The target was an ABM domain-containing protein from Rufibacter, and the binder was a nanobody. The site spanned a helical stretch of the target and a neighbouring strand, with hydrophobic side chains bordered by charged ones.

Target sequence, possibly one domain of the protein: MQENYYTHALWHVKEGKAEEFLVAWKKFAHSLSQVPNSPSVRGTLIQSITDPLVFYSFGPWETLEDIHTMRNNEKVKLAFTEIVELCQDTKPAHYKTVMQLTFPSSRKQ

Starting nanobody: QVQLQESGGGLVQPGGSLRLSCAASGFIDDIFGFRWYRQAPGEEREFVAFIITLTDRTNYADSVKGRFTISRDNGKNTLYLQMNSLKPEDTAVYFCVAKLWGPDDSWGQGTQVTVSS

A model of the two together, with the target as the first chain:
């Protein structure tokens, strides 16, 4: 897959809802992989070290049309809404990949 | 682009009621939720209420629970805030906000609510 675009979201989770959020996010990510003809094979969810209620997620997409098809899928909409209900704020967005670099590790194994 | 226009603000006595309206236009299909915020002079903006467009489920700040109600019309293009049992502490500029699939939310210009005897 060409990683020409990324979806990105900030998830500011409600107090006491982080475990429910993790379950809901996993369900949402699974729903992305179930969209017919979906290129989505990877999603990353990261948590702030200093604020355990703050999470970011991101994953690669081949085309903007693939993102729009995903966004309009009814199962994806329902799963997204379930996450939103667990958050005090949610900021989803789409980005174009402008640079992606890979270097060999200098760390000895 | 989403444009938002608030209306319905004004002067009201303590214990009174007001209904704010917010008309949404433009690319409204990208909206996943609407919020009301308020800002008193010299203070930061404060969350008031939220409604999710898919389900119409709502959430409120503790300071307004039981007094304020967020809702949408049958066409789903107009957002309302029904404010009952108003207190002087509710005096603020009230903003409607559209939550979008995109990096920036859309904000209205605000409508003044003043609760004074």
């Amino acid at each position: 897959m060409q990683e020409n675009y990324y979806t990105h979201a900030l998830w500011h989770v409600k107090e006491g809802k982080a475990e429910e959020f993790l379950v809901a996010w996993k369900k949402f990510a699974h729903s992305l992989s179930q969209v017919p003809n979906s290129p989505s094979v990877r999603g990353t969810l990261i948590q702030s070290i200093t604020d355990p209620l703050v999470f970011y997620s991101f994953g690669p997409w081949e085309t903007l049309e693939d993102i729009h098809t995903m966004r309009n899928n009814e199962k994806v909409k329902l799963a997204f809404t379930e996450i939103v209900e667990l958050c005090q704020d949610t900021k989803p967005a789409h980005y174009k990949t402008v640079m992606q670099l890979t270097f060999p590790s200098s760390r000895k194994q | 682009q989403v444009q938002l226009q608030e209306s319905g603000g004004g002067l009201v006595q303590p214990g009174g009621s007001l209904r704010l309206s917010c008309a949404a236009s433009g690319f409204i299909d990208d909206i996943f939720g609407f919020r009301w915020y308020r800002q008193a002079p010299g203070e930061e903006r404060e969350f008031v209420a939220f409604i999710i467009t898919l389900t119409d489920r709502t959430n409120y700040a503790d300071s307004v629970k039981g007094r304020f109600t967020i809702s949408r019309d049958n066409g789903k293009n107009t957002l309302y805030l029904q404010m009952n049992s108003l207190k002087p502490e509710d005096t603020a500029v009230y903003f409607c906000v559209a939550k979008l699939w995109g990096p920036d939310d859309s904000w209205g210009q605000g409508t003044q609510v003043t609760v004074s005897s």

All structures and outcomes here were computed predictions, and none was measured. Numbering runs sequentially along each chain and follows no antibody scheme.

At the start, the binder's F32 in CDR1, F50, I52 and L54 in CDR2, and W101 in CDR3 covered the hydrophobic surface. Its D30, R57 and D105 formed salt bridges with target R71, E85 and K91, respectively, while its R35 and K99 paired with target D89.

The first design carried F32T, and predicted affinity was much lower than at the start. The phenylalanine had rested against target F80, V84, T90 and P92, whereas the threonine variant could not be placed reliably on the target. A small polar side chain probably left too much of this patch uncovered.

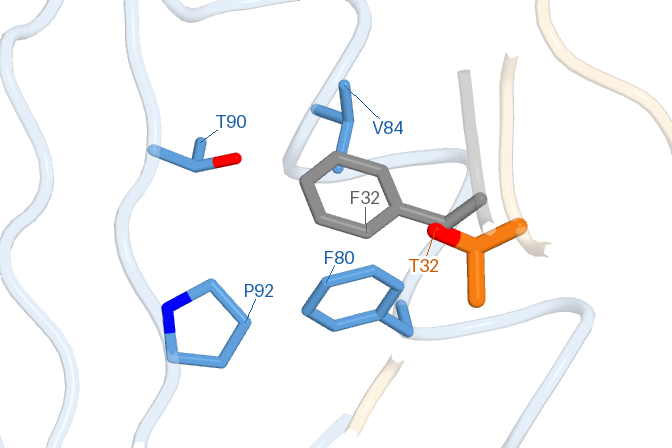
F32T beside target F80, V84, T90 and P92, with the old side chain gray, the new one orange and target residues blue. The close-ups each come from a single predicted structure, whose polar contacts are dashed; the discussion ignores those that don't recur across predictions.

Combining F32M with W101L also gave much lower predicted affinity. Both original rings had touched target F80 and P92, and the tryptophan had reached target R71 too. No dependable binding pose emerged. The replacements were still hydrophobic, suggesting that size and shape mattered, though their separate effects were unknown.

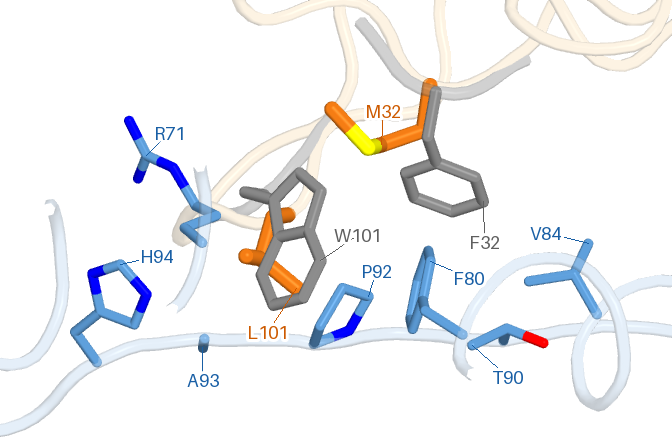
F32M and W101L laid onto the earlier design's pose, near target R71, F80, V84 and P92.

With P103S in CDR3, predicted affinity was higher. The proline had made no consistent target contact, and the serine only grazed target P92. Nearby, binder W101 gained a backbone hydrogen bond to target R71, while binder I52 lost contact with target T81. Removing the rigid proline may have let the loop settle more favorably. This design became the running best.

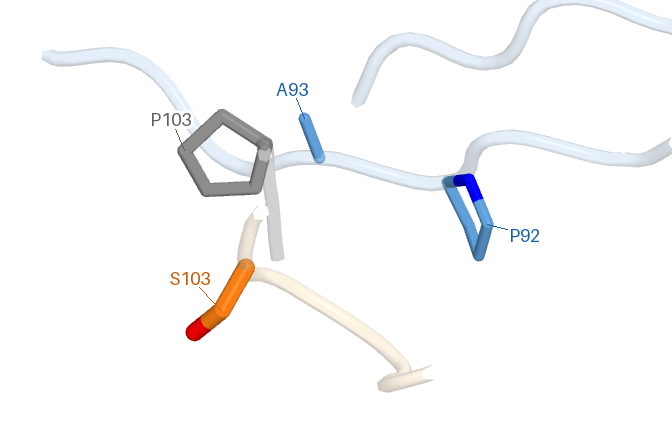
P103S beside target P92 and A93.

Adding F32Y and R57K raised predicted affinity again. The tyrosine kept the ring contacts with target F80, V84 and P92 and added hydrogen bonding to target T90, including its backbone. In CDR2, the lysine lay against target E85 and formed a salt bridge, just as the arginine had. The new hydroxyl was a plausible source of the gain, but neither substitution was tested alone. Both joined P103S in the running best.

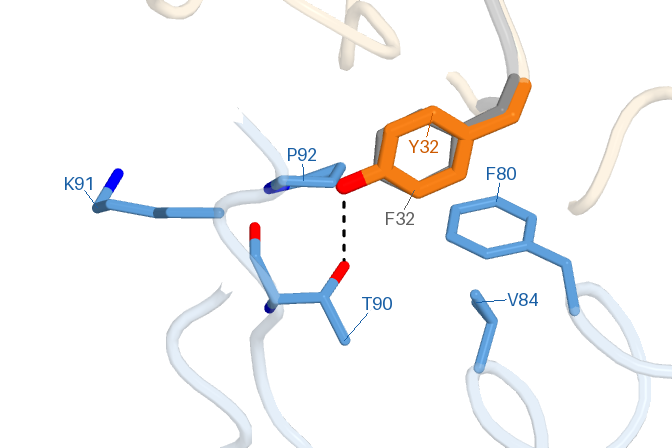
F32Y among target F80, V84, T90 and P92.

The next design paired Y32F with L54G, and predicted affinity fell far below the running best. The reversion removed the hydrogen bonding to target T90, and glycine gave up the leucine's contacts with target K77, L78 and T81. Binder W101 also lost its backbone hydrogen bond to target R71. Either substitution, or both, could have caused the drop.

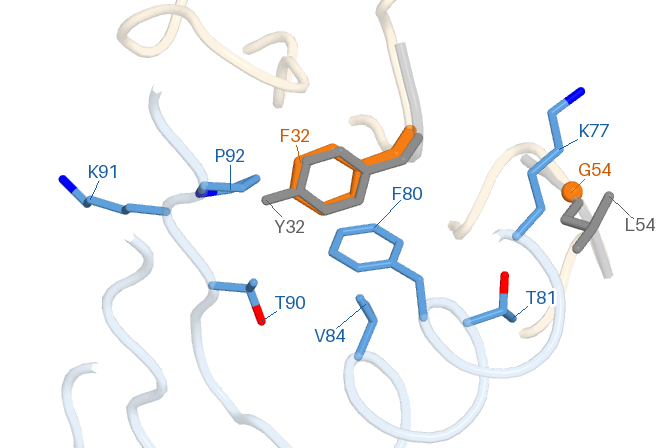
Y32F and L54G with target K77, F80, T81, V84 and T90.

F50A together with W101D lowered predicted affinity. Alanine no longer reached target V84. In the running best, the tryptophan had lain against target F28, M70, R71, F80 and P92. Aspartate exchanged all of that for a salt bridge to R71, while binder D30 lost its own bridge to that arginine. Merely moving a charge pair probably did little to offset the lost hydrophobic contacts.

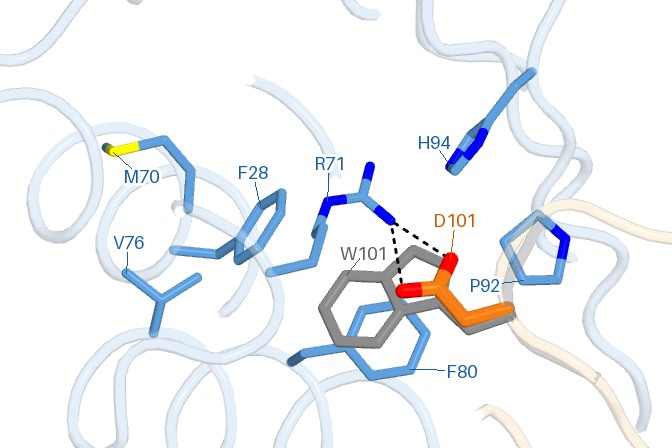
W101D near target F28, M70, R71, F80 and P92.

Predicted affinity was much lower with G102H in CDR3. The glycine had formed a backbone-to-backbone hydrogen bond with target P92. Histidine instead leaned against target R71 and H94, and the adjacent binder W101 lost its contacts with target F28 and M70 and its hydrogen bond to R71. Having no side chain here seemed to let the loop fit closely.

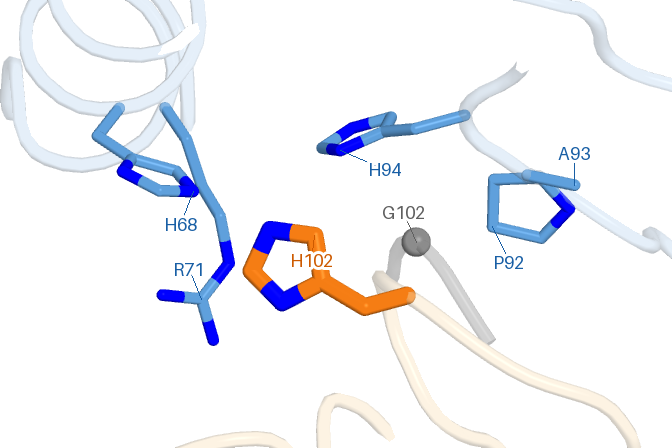
G102H beside target R71, P92 and H94.

The CDR3 substitution K99R gave lower predicted affinity. Arginine preserved the lysine's salt bridge to target D89 and hydrogen bond to the backbone of target T90, and it avoided the lysine's close approach to the like-charged target K91. Elsewhere, binder T55 gained a hydrogen bond to target E85, but binder D105 lost its salt bridge to K91. That loss may have outweighed the gains.

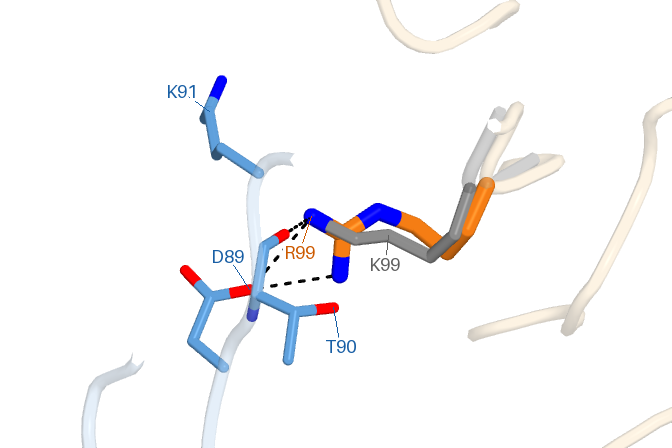
K99R beside target D89, T90 and K91.

At the same position, K99V made predicted affinity much lower. The lysine had engaged target D89 and T90, and without it the binder had no reliably predicted placement. Valine's short, uncharged side chain can form neither a salt bridge nor a hydrogen bond, so it probably removed an anchor on the strand.

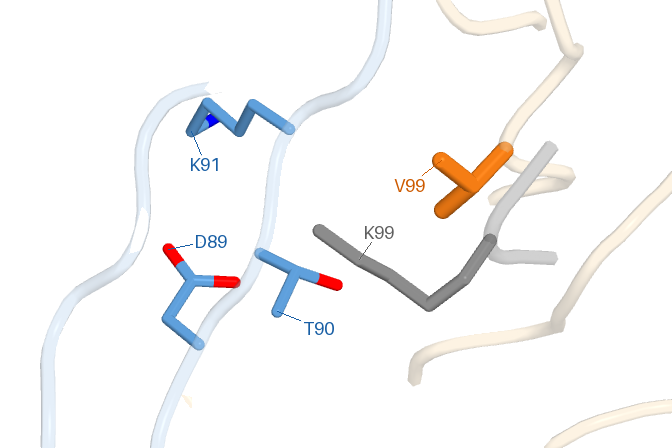
K99V with target D89, T90 and K91.

For K57H, predicted affinity was far lower. Histidine touched target T81 and hydrogen-bonded to target E85, but the salt bridge to E85 was gone. Binder T55 gained contact with T81, while binder W101 lost target F28. Lysine and arginine had both supported the bridge, so the shorter, mostly neutral histidine was probably a poorer partner for the glutamate.

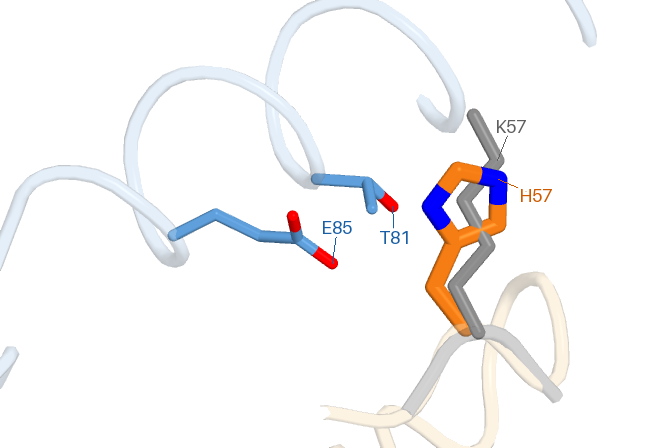
K57H near target T81 and E85, with the old binder laid onto the new pose.

G102R left predicted affinity lower than in the running best. Arginine hydrogen-bonded to target H68 and touched target H94, but brought its positive charge close to target R71. As with histidine, the backbone bond to target P92 disappeared, and binder W101 lost the same interactions. The new contacts apparently could not pay for disturbing the loop.

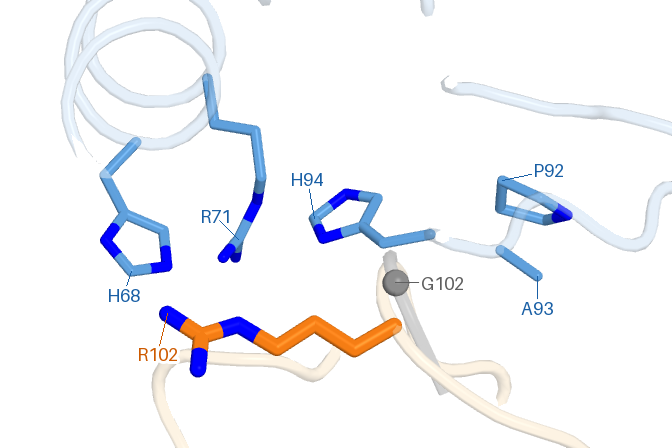
G102R among target H68, R71, P92 and H94.

A design with L54W and G102H had much lower predicted affinity. The new tryptophan touched target K77 and F80, giving up the leucine's contacts with target L78 and T81. The backbone bond to target P92 was again missing, and binder W101 again lost contacts. Because G102H alone had caused a large drop, the effect of L54W remained unclear.

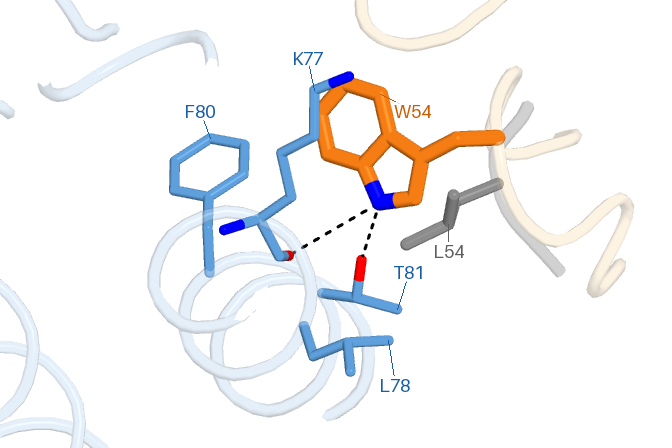
L54W beside target K77, L78, F80 and T81.

When I52N was combined with D105Q, predicted affinity dropped steeply. Asparagine hydrogen-bonded to target E85, as did binder T55, but the isoleucine's contact with target V84 vanished, along with binder K57's salt bridge to E85. In CDR3, glutamine only brushed target K91, where aspartate had formed a salt bridge. Neutral hydrogen bonds seemed a poor exchange for charge pairs and hydrophobic contact, though the cost could not be divided between the substitutions.

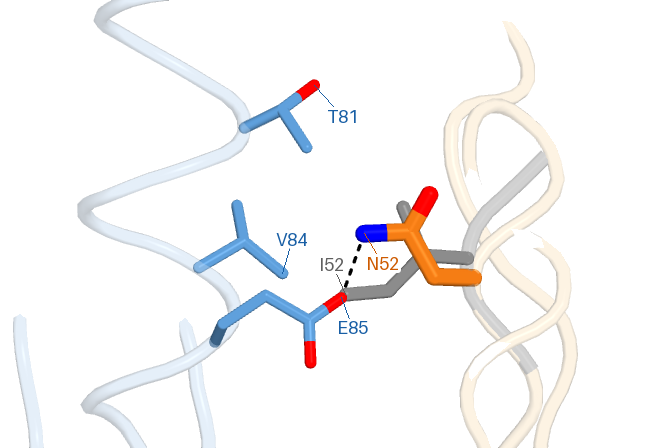
I52N near target T81, V84 and E85.

L54D produced much lower predicted affinity. Leucine had nestled against target K77, L78 and T81, while aspartate made only glancing contact with K77 and T81 and formed no salt bridge. This part of the helix appeared to favor a nonpolar partner, perhaps because a lysine offers a long hydrocarbon chain as well as a charge.

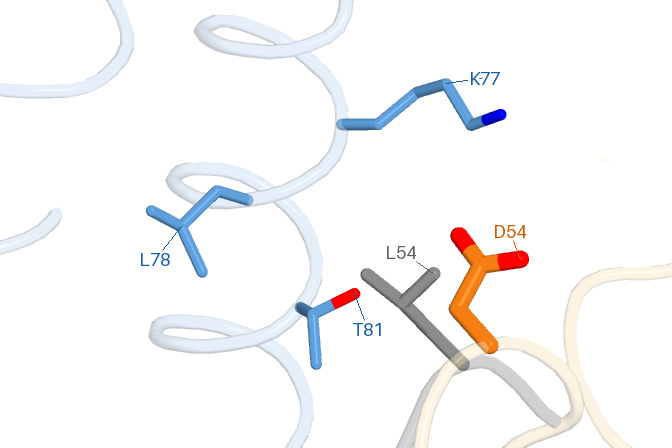
L54D beside target K77, L78 and T81.

With I52L and K99V together, predicted affinity was far lower. Leucine retained the contacts with target V84 and E85 and added target T81, but valine made no lasting contact. Binder R35 also lost its hydrogen bond to the backbone of target Q88 and came near the like-charged target K91. K99V had been very costly alone and could have explained the drop, leaving the effect of I52L unresolved.

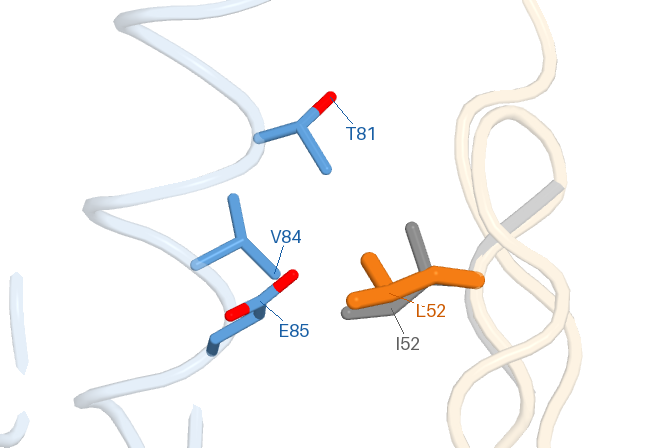
I52L with target T81, V84 and E85.

N59Y in CDR2 left predicted affinity about unchanged. Asparagine had only skimmed target K14, and tyrosine skimmed both K14 and target E85. The position was probably too peripheral for the ring to matter, and the substitution was not carried forward.

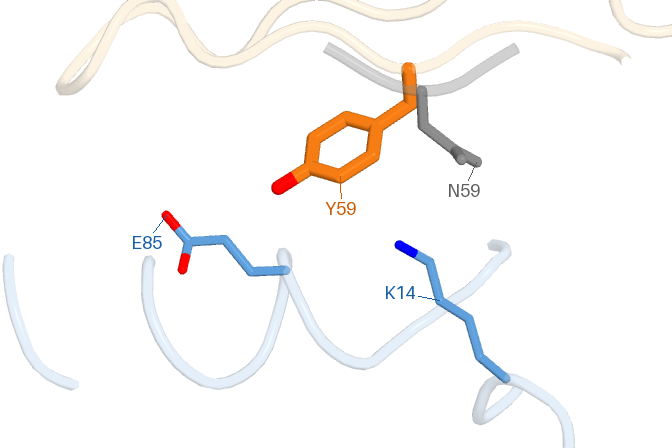
N59Y near target K14 and E85.

The best design overall carried F32Y, R57K and P103S. Its interface was modelled with confidence, and its predicted affinity was much higher than the starting nanobody's.

Final nanobody: QVQLQESGGGLVQPGGSLRLSCAASGFIDDIYGFRWYRQAPGEEREFVAFIITLTDKTNYADSVKGRFTISRDNGKNTLYLQMNSLKPEDTAVYFCVAKLWGSDDSWGQGTQVTVSS

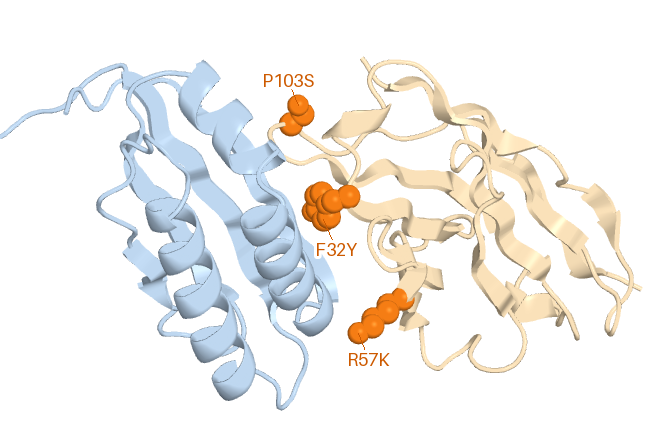
The final complex, with the target pale blue, the binder pale orange and the side chains changed from the start as orange spheres.

Taken together, the predictions favored aromatic rings at binder positions 32 and 101 over target F80 and P92, with the best design's tyrosine also hydrogen-bonding to target T90. They favored leucine at binder position 54 against the helix and, less certainly, hydrophobic residues at 50 and 52 against target V84. In CDR3, they preferred glycine at 102, with its backbone bond to target P92, and serine over proline at 103.

Around that core, they favored complementary charges on the binder: lysine at 99 for target D89, lysine or arginine at 57 for target E85, and probably aspartate at 105 for target K91. Binder D30 and R35 also supplied salt bridges but were never varied. The changes to avoid, by these predictions, were removing the central rings, putting a bulky side chain at 102 or an acid at 54, and neutralizing the charged anchors.